The target is a META domain-containing protein from Hyphomicrobium.

Target sequence: MTDITWLAEDIEGRGVVDNVASTFRIDASGKLSGAGGCNRISGTAKIAGEKIAIAPPATTRMMCPPAVMDQEQKFLGALTRARSYKLEGSILRLQGEDGAELLRLVKSD

Starting antibody Fv, with heavy (H:) and light (L:) chains each numbered sequentially: VH: EVQLQQSGAELVRPGASVKLSCTASGFSISILGLHWVKQRPEQGLEWIGRINRRDGDAEYDPSFQGKATITADTSSNTAYLELSSLTSEDTAVYYCTRMGVEENFALKYWGQGTSVTVSS VL: DIQMTQSPASLSASVGETVTITCRASGNLYSLLAWYQQKQGKSPQLLVYNANNLADGVPSRFSGSGSGTQYSLKINSLQPEDFGSYYCQHSDSYGKFTFGGGTKLEVK

The predicted pose of the binder on its target:
Amino acid sequence: MTDITWLAEDIEGRGVVDNVASTFRIDASGKLSGAGGCNRISGTAKIAGEKIAIAPPATTRMMCPPAVMDQEQKFLGALTRARSYKLEGSILRLQGEDGAELLRLVKSD
Amino acid sequence: EVQLQQSGAELVRPGASVKLSCTASGFSISILGLHWVKQRPEQGLEWIGRINRRDGDAEYDPSFQGKATITADTSSNTAYLELSSLTSEDTAVYYCTRMGVEENFALKYWGQGTSVTVSS
Amino acid sequence: DIQMTQSPASLSASVGETVTITCRASGNLYSLLAWYQQKQGKSPQLLVYNANNLADGVPSRFSGSGSGTQYSLKINSLQPEDFGSYYCQHSDSYGKFTFGGGTKLEVK
């Protein structure tokens, strides 16, 4: 799952705002980068087997329209709550501690 | 590598319709939709519309409502722009384009353009 | 709808000069503004997104700035390959795009 840019299609069953891309990429060293929707994000992640833990990402401080900011906050919250993942072809699913799906993402670019 | 390959030049008569195509490679159009942009000779860029990834409906600039029809075929990874009731004002180059992933709200990838000439 | 005014419409300059192109909007763009270069006979190319972020491969002599309703593209030390047309573009949160009227940058 590393060195791939993942694009969110769904955040906790509520989809995404059209044309607002929420993304992350984790490199081989565990460095996370991406876009929350409005702001650039950066941080660290640990991956072991099917387990994943993402420290709360740092963000830039742009102000965007409310719908964009709302998606960004939900995306970042879902990232920090993720505990495991399932990779099926080009689809990545992140699950929380209780096994509930937090994010569905697709391989992009 | 993301690429957008557009159909060839069209010479058409006034009153006819034309259907242009844009085939994507390196991504699925069901995940990231395509936009269409018009440029008349020696003029600026005009956004025509886009196809929504969420529900597959198209959204248009009001000035193109009724003139343009944007569709997609996900099985062939191809978007289409149909222009109806052609007039000399429709003579232009038409681009398909896609938003960047990290370049939010910006059109990063562009097709080569398709020239449409409407002449009697 | 937000209206955008790009100025100047045309500009003559010599290699080595510094030029500034502006884009003014009727409402707050939230820095969701991009700049494009188009050379004659070619497709537009993204230069700047989110007001001040350079796209990959764009020379550092290009810079974008601004916030709110006023934005600028600056080109330091013009090179021969910089002549052409430039466009600003805004996107709202619904995915509707609007281009400025463009600026032709011509060699003096």
């Amino acid at each position: 799952m590393t060195d791939i840019t993942w694009l969110a299609e769904d955040i906790e069953g509520r989809g995404v705002v059209d044309n607002v891309a929420s993304t992350f990429r984790i490199d081989a060293s565990g460095k996370l980068s991406g876009a929350g929707g409005c702001n650039r994000i950066s941080g660290t992640a640990k991956i072991a087997g099917e387990k994943i833990a993402i420290a709360p990402p740092a963000t830039t401080r742009m102000m965007c329209p409310p719908a964009v900011m709302d998606q960004e906050q939900k995306f970042l919250g879902a990232l920090t709550r993720a505990r495991s993942y399932k990779l099926e072809g080009s689809i990545l699913r992140l699950q929380g501690e209780d096994g509930a799906e937090l994010l569905r993402l697709v391989k992009s670019d | 590598e993301v690429q957008l390959q557009q159909s060839g030049a069209e010479l058409v008569r006034p009153g006819a319709s034309v259907k242009l195509s844009c085939t994507a490679s390196g991504f699925s159009i069901s995940i990231l939709g395509l936009h269409w942009v018009k440029q008349r000779p020696e003029q600026g860029l005009e956004w025509i519309g886009r196809i929504n990834r969420r529900d597959g409906d198209a959204e248009y600039d009001p000035s193109f409502q009724g003139k343009a029809t944007i569709t997609a075929d996900t099985s062939s990874n191809t978007a289409y722009l149909e222009l109806s009731s052609l007039t000399s004002e429709d003579t232009a180059v038409y681009y398909c384009t896609r938003m960047g992933v990290e370049e939010n709200f910006a059109l990063k990838y562009w097709g080569q353009g398709t020239s449409v000439t409407v002449s009697s | 709808d937000i209206q955008m005014t790009q100025s100047p419409a045309s500009l003559s300059a010599s290699v080595g000069e510094t030029v500034t192109i502006t884009c003014r909007a009727s409402g707050n763009l939230y820095s969701l503004l991009a700049w494009y270069q188009q050379k004659q006979g070619k497709s537009p190319q993204l230069l700047v997104y989110n007001a001040n972020n350079l796209a990959d491969g764009v020379p550092s002599r290009f810079s974008g700035s601004g916030s709110g309703t006023q934005y600028s593209l600056k080109i330091n030390s013009l090179q021969p390959e910089d002549f052409g047309s430039y466009y600003c573009q805004h996107s709202d949160s619904y995915g509707k795009f609007t281009f400025g009227g463009g600026t032709k940058l011509e060699v003096k």

All structures and effects below come from comparing computed predictions, and none was measured.

## Variant 1: H:L32D

After H:L32D, the binder is predicted to show a large loss in affinity relative to the starting design, which remains our reference. H:Leu32, in CDR-H1, rests against target Leu7. With aspartate there, the antibody cannot be placed reliably, probably because burying a charge against leucine is costly.

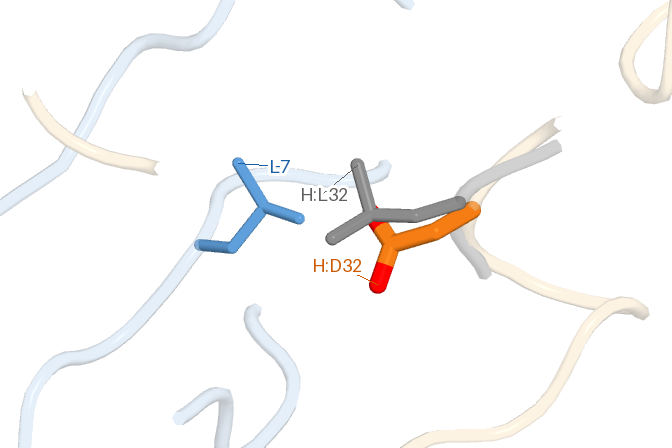
H:L32D laid onto the earlier design's pose near target Leu7, with the old side chain gray, the new one orange and the target blue. Throughout, dashed lines are the polar contacts of just the one model drawn; some don't hold up in repeat predictions, and the text doesn't count them.

## Variant 2: H:E102L

Judged against the reference, H:E102L confers improved predicted binding. In CDR-H3, H:Glu102 forms a salt bridge with target Arg40; leucine instead lies against target Gly34, while H:Val101 loses touch with target Thr23. Glycine leaves the strand's face uncovered, and a nonpolar cover may be worth more than the ion pair. This variant becomes the reference.

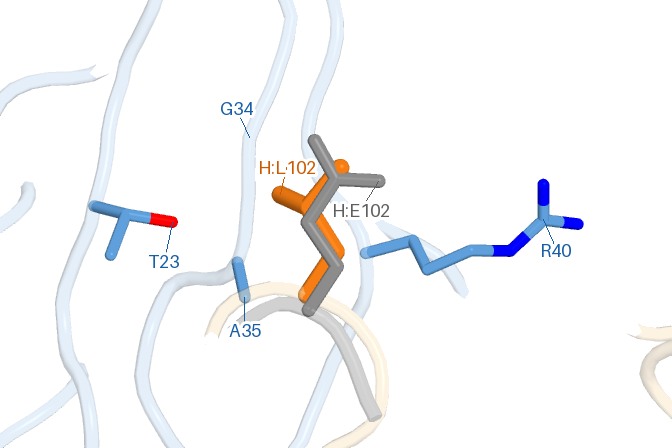
H:E102L with target Thr23, Gly34, Ala35 and Arg40.

## Variant 3: H:L102F

When introduced into this binder, H:L102F has essentially no effect on predicted binding. The ring keeps target Gly34 and reaches Thr5 and Thr23, and the H:Val101 backbone hydrogen-bonds to that Thr23. Since the wider footprint adds no clear benefit, leucine apparently supplies enough nonpolar surface, and it stays.

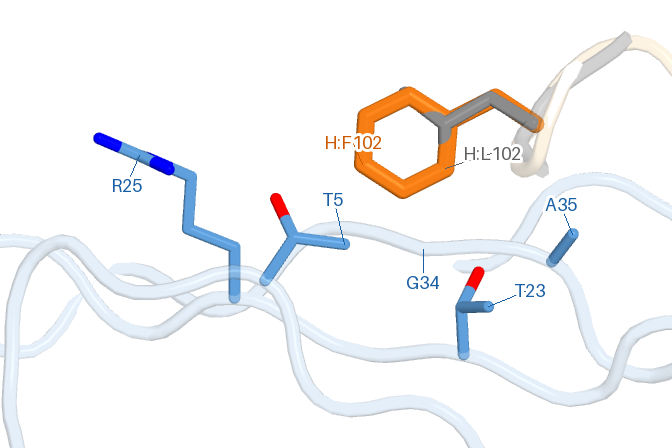
H:L102F with target Thr5, Thr23 and Gly34.

## Variant 4: H:R98Y/L:S93W

Once H:R98Y/L:S93W is made, the binder is expected to grip the target far more loosely than the reference does. H:Arg98 in CDR-H3 normally pairs with target Asp109, and L:Ser93 in CDR-L3 touches target Pro65. The variant has no dependable bound structure. The lost charge, the bulky tryptophan or both could be responsible, and neither mutation is kept.

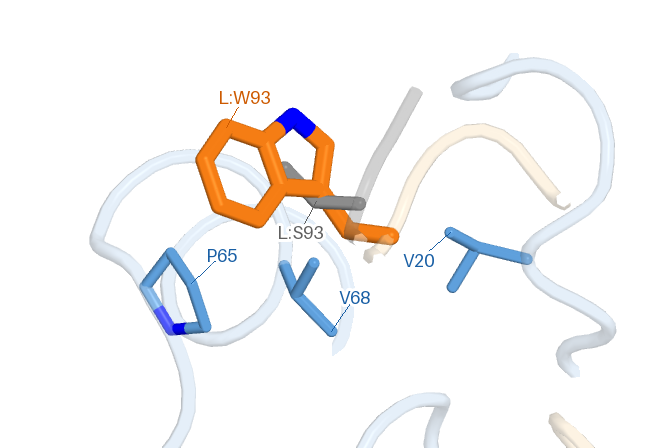
L:S93W with target Val20, Pro65 and Val68.

## Variant 5: L:S93Q

With L:S93Q, predicted binding improves. Glutamine preserves serine's contact with target Pro65 and adds a hydrogen bond to the backbone of target Ala67, suggesting that a longer polar side chain suits this spot. Elsewhere, H:Arg53 gains a salt bridge to target Asp18, and L:Tyr49 a hydrogen bond to target Arg40. The mutation joins the reference.

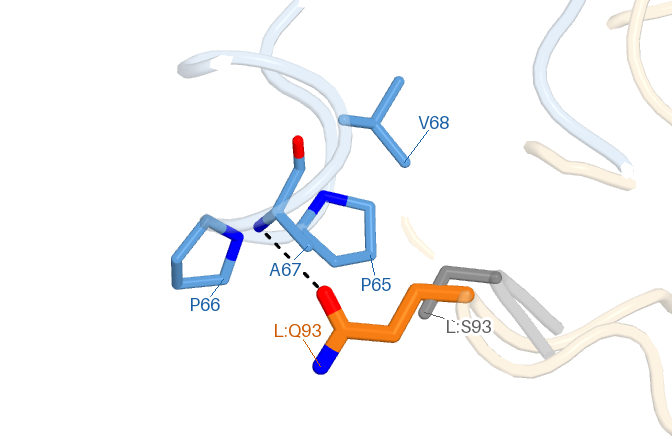
L:S93Q with target Pro65, Pro66, Ala67 and Val68.

## Variant 6: H:R98T

Variant H:R98T, modelled against the target, shows a large loss in affinity. The salt bridge to target Asp109 disappears, and threonine finds no lasting partner. H:Leu32 also parts from target Leu7, and H:Arg53 from target Asp18. This single mutation suggests that H:Arg98 helps anchor the heavy chain, and the arginine stays.

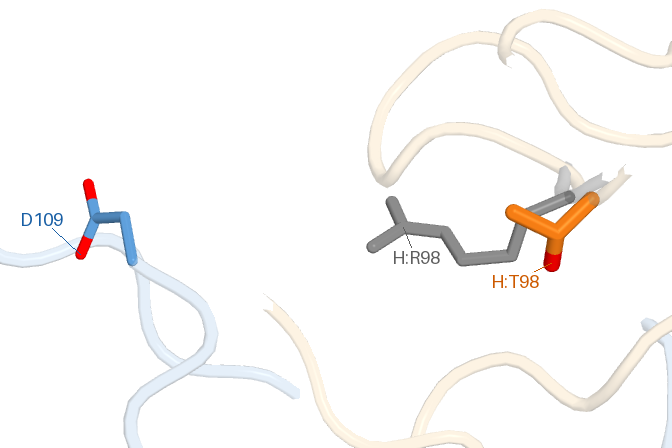
H:R98T with target Asp109.

## Variant 7: H:R50Y/H:Y109L

After H:R50Y/H:Y109L, the binder shows a computed loss in affinity relative to the reference. H:Arg50 in CDR-H2 only grazes target Asp18 and Asn19, whereas tyrosine hydrogen-bonds to both. In CDR-H3, H:Leu109 gives up tyrosine's faint contact with target Asp109. H:Asn52 gains a hydrogen bond to target Asp18, and L:Gln93 loses its bond to target Ala67. These mixed changes do not explain the loss or assign it to either mutation, and both are dropped.

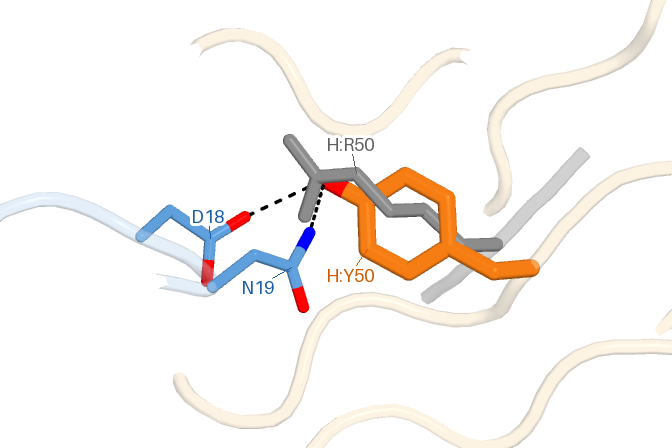
H:R50Y with target Asp18 and Asn19.

## Variant 8: L:N50W

Judged against the reference, L:N50W confers no appreciable change in predicted binding. L:Asn50 in CDR-L2 touches target Met62; tryptophan also spreads over target Cys38, Asn39 and Arg40. The cost of accommodating so large a ring may offset the added contact. The reference is unchanged.

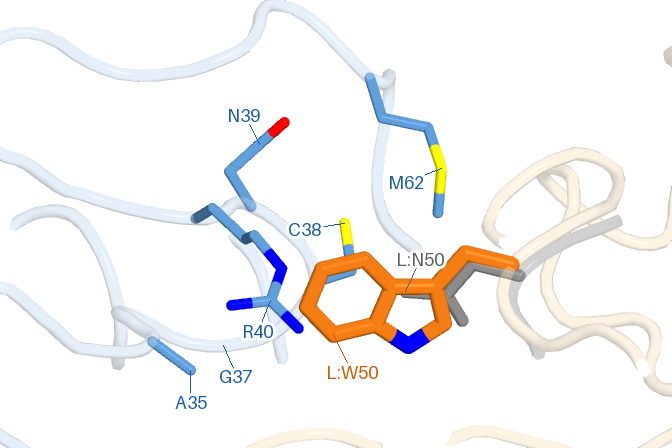
L:N50W with target Cys38, Asn39, Arg40 and Met62.

## Variant 9: L:N50I

When introduced into this binder, L:N50I improves predicted binding. Isoleucine keeps target Met62 and adds Cys38, while L:Leu32 takes over from L:Tyr30 against target Cys64. The gain comes even though H:Asn52 and H:Arg53 release target Asp18. A compact aliphatic group seems to fit this sulfur-rich, nonpolar patch better than a polar amide or a broad ring. This is the new reference.

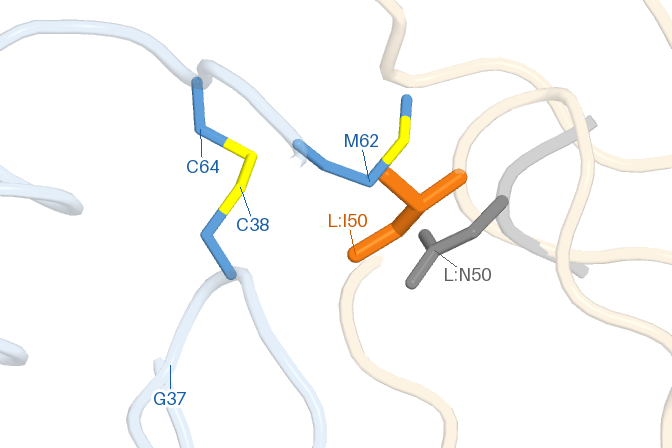
L:N50I with target Cys38, Met62 and Cys64.

## Variant 10: H:R53S/L:I50S

Once H:R53S/L:I50S is made, the binder is expected to hold the target more loosely. In the reference, H:Arg53 of CDR-H2 lies along target Leu7, hydrogen-bonds to the Ala8 backbone and pairs with Glu9; serine merely brushes target Asp18. L:Ser50 keeps target Met62 but loses Cys38. Some contacts return, including the bond from L:Gln93 to target Ala67, apparently without compensating. Either shortened side chain could account for the loss, and neither is kept.

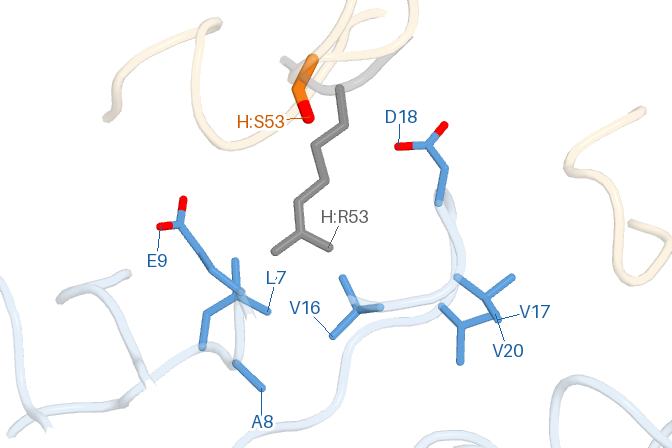
H:R53S with target Leu7, Ala8, Glu9 and Asp18.

## Variant 11: H:I31V/L:S31N

With H:I31V/L:S31N, modelled binding improves. In CDR-H1, valine retains isoleucine's contact with target Val106 and adds Ser108. In CDR-L1, serine scarcely reaches target Met62 and Met63, whereas asparagine sits against the first and hydrogen-bonds to the backbone of the second. Either change could help, so the credit belongs to the pair, and both enter the reference.

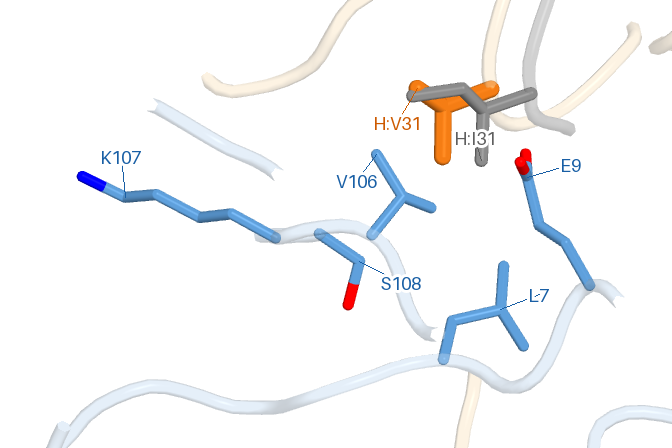
H:I31V with target Val106, Lys107 and Ser108.

## Variant 12: L:L32D/L:Y49M

Variant L:L32D/L:Y49M, modelled against the target, shows a large loss in affinity. L:Leu32 in CDR-L1 normally covers target Cys64 and Pro65, while framework residue L:Tyr49 only skims target Arg40. No trustworthy complex emerges for the variant. A charge on the nonpolar patch is a plausible cause, though the methionine may contribute. Both are discarded.

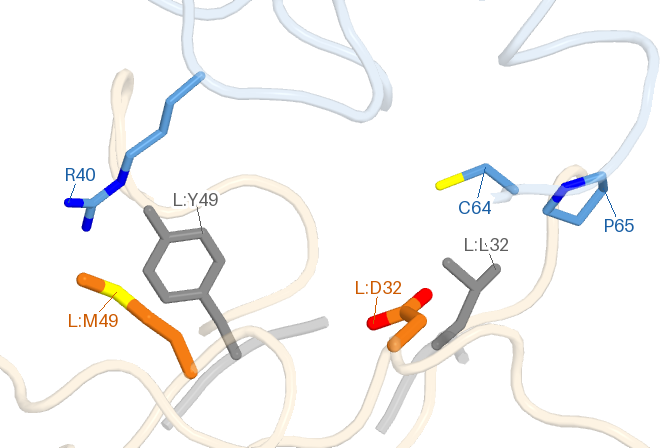
L:L32D/L:Y49M with target Arg40, Cys64 and Pro65.

## Variant 13: L:N52R

After L:N52R, the binder is predicted to roughly match the reference in affinity. Both asparagine and arginine at this CDR-L2 position touch target Met62. The new charge forms no salt bridge, which may be why little changes. Asparagine stays.

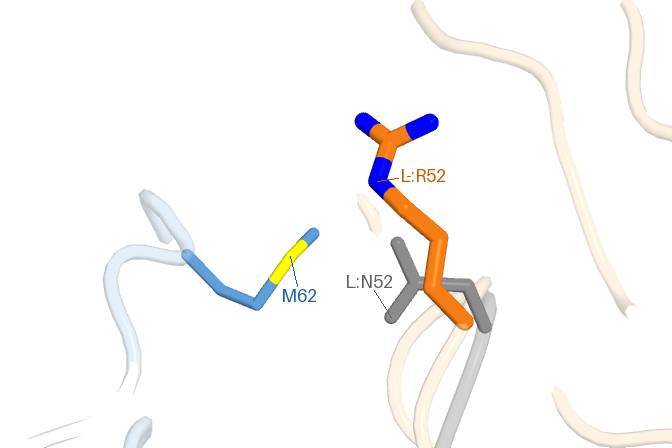
L:N52R with target Met62.

## Variant 14: H:F105Y

Judged against the reference, H:F105Y confers greatly diminished predicted binding. Either ring at this CDR-H3 position contacts target Val20 and Val68, and elsewhere L:Tyr30 replaces L:Ile50 against target Cys64. The contacts alone do not explain so large a drop. One possibility is that the added hydroxyl lacks room or a hydrogen-bond partner beside the valines. Phenylalanine is retained.

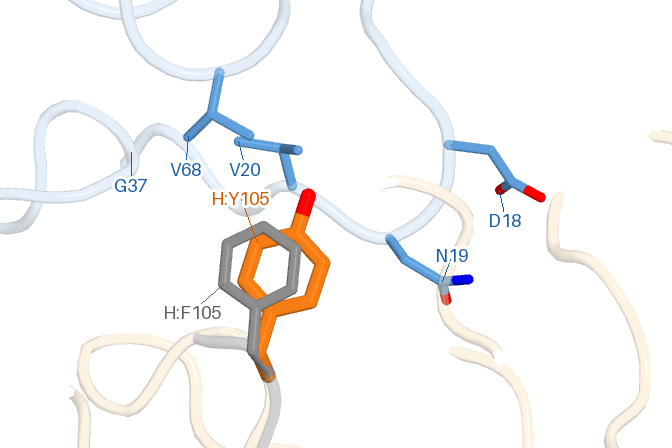
H:F105Y with target Asn19, Val20 and Val68.

## Variant 15: H:Y109F

When introduced into this binder, H:Y109F has no clear effect on computed binding. Both rings make only glancing contact with target Asp109, so this hydroxyl appears to matter little. The reference keeps tyrosine.

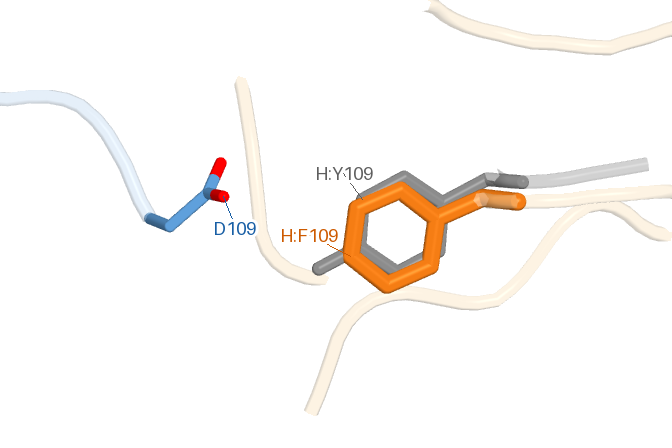
H:Y109F with target Asp109.

## Variant 16: H:R54L/L:L32Y

Once H:R54L/L:L32Y is made, the binder is predicted to grip the target far more loosely. H:Arg54 in CDR-H2 ordinarily pairs with target Asp18 and hydrogen-bonds to the Val16 backbone, neither of which a leucine side chain can do. Tyrosine may also crowd target Cys64 and Pro65, where L:Leu32 fits. The variant's placement is too uncertain to read contacts from, and the two effects cannot be separated. Neither mutation is kept.

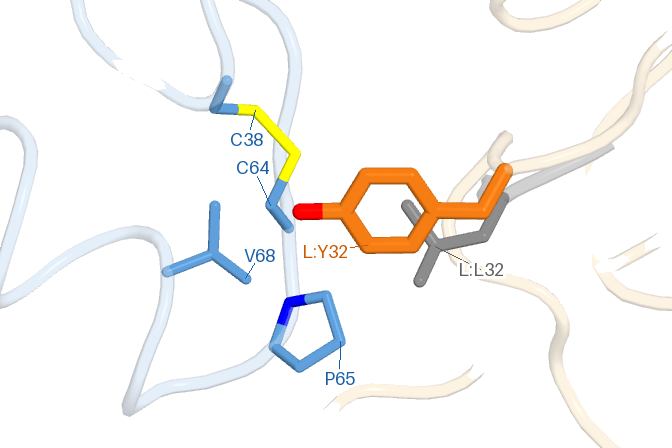
L:L32Y with target Cys38, Cys64, Pro65 and Val68.

## What the target wants

The best design overall is variant 11, which carries H:I31V/H:E102L/L:S31N/L:N50I/L:S93Q. It is predicted to bind far better than the starting antibody, and its interface is modelled with confidence.

Final sequence: VH: EVQLQQSGAELVRPGASVKLSCTASGFSISVLGLHWVKQRPEQGLEWIGRINRRDGDAEYDPSFQGKATITADTSSNTAYLELSSLTSEDTAVYYCTRMGVLENFALKYWGQGTSVTVSS VL: DIQMTQSPASLSASVGETVTITCRASGNLYNLLAWYQQKQGKSPQLLVYIANNLADGVPSRFSGSGSGTQYSLKINSLQPEDFGSYYCQHSDQYGKFTFGGGTKLEVK

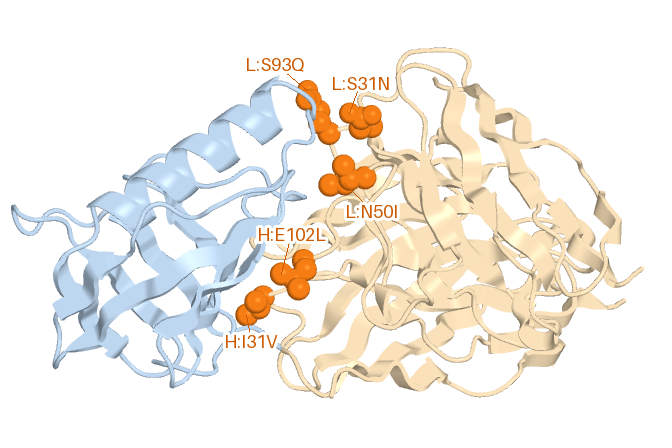
The final complex, with the target pale blue, the binder pale orange and side chains that differ from the start as orange spheres.

On the heavy chain, the predictions favor arginines facing the target's aspartates: H:Arg98 at Asp109 and, on the weaker evidence of a double mutation, H:Arg54 at Asp18. They also favor nonpolar side chains, with H:Leu32 on target Leu7, H:Phe105 against target Val20 and Val68, and leucine or phenylalanine at H:102 over target Gly34. H:Asn104 bonds to the target backbone at Ala21 and Gly37, but its importance is untested.

On the light chain, they favor aliphatic L:Ile50 and L:Leu32 on the target patch of Cys38, Met62, Cys64 and Pro65, with amide side chains alongside. L:Gln93 sits on target Pro65, although its bond to Ala67 is absent from the final model. L:Asn31 reaches the backbone of target Met63 and is supported only together with H:Val31.

The predictions argue against aspartate at H:32 and probably L:32, a hydroxyl on the ring at H:105, and removing arginine from H:98. Larger rings at H:102 and L:50 add contacts without raising predicted affinity, so the fit of a side chain appears to matter more than how much of the target it touches.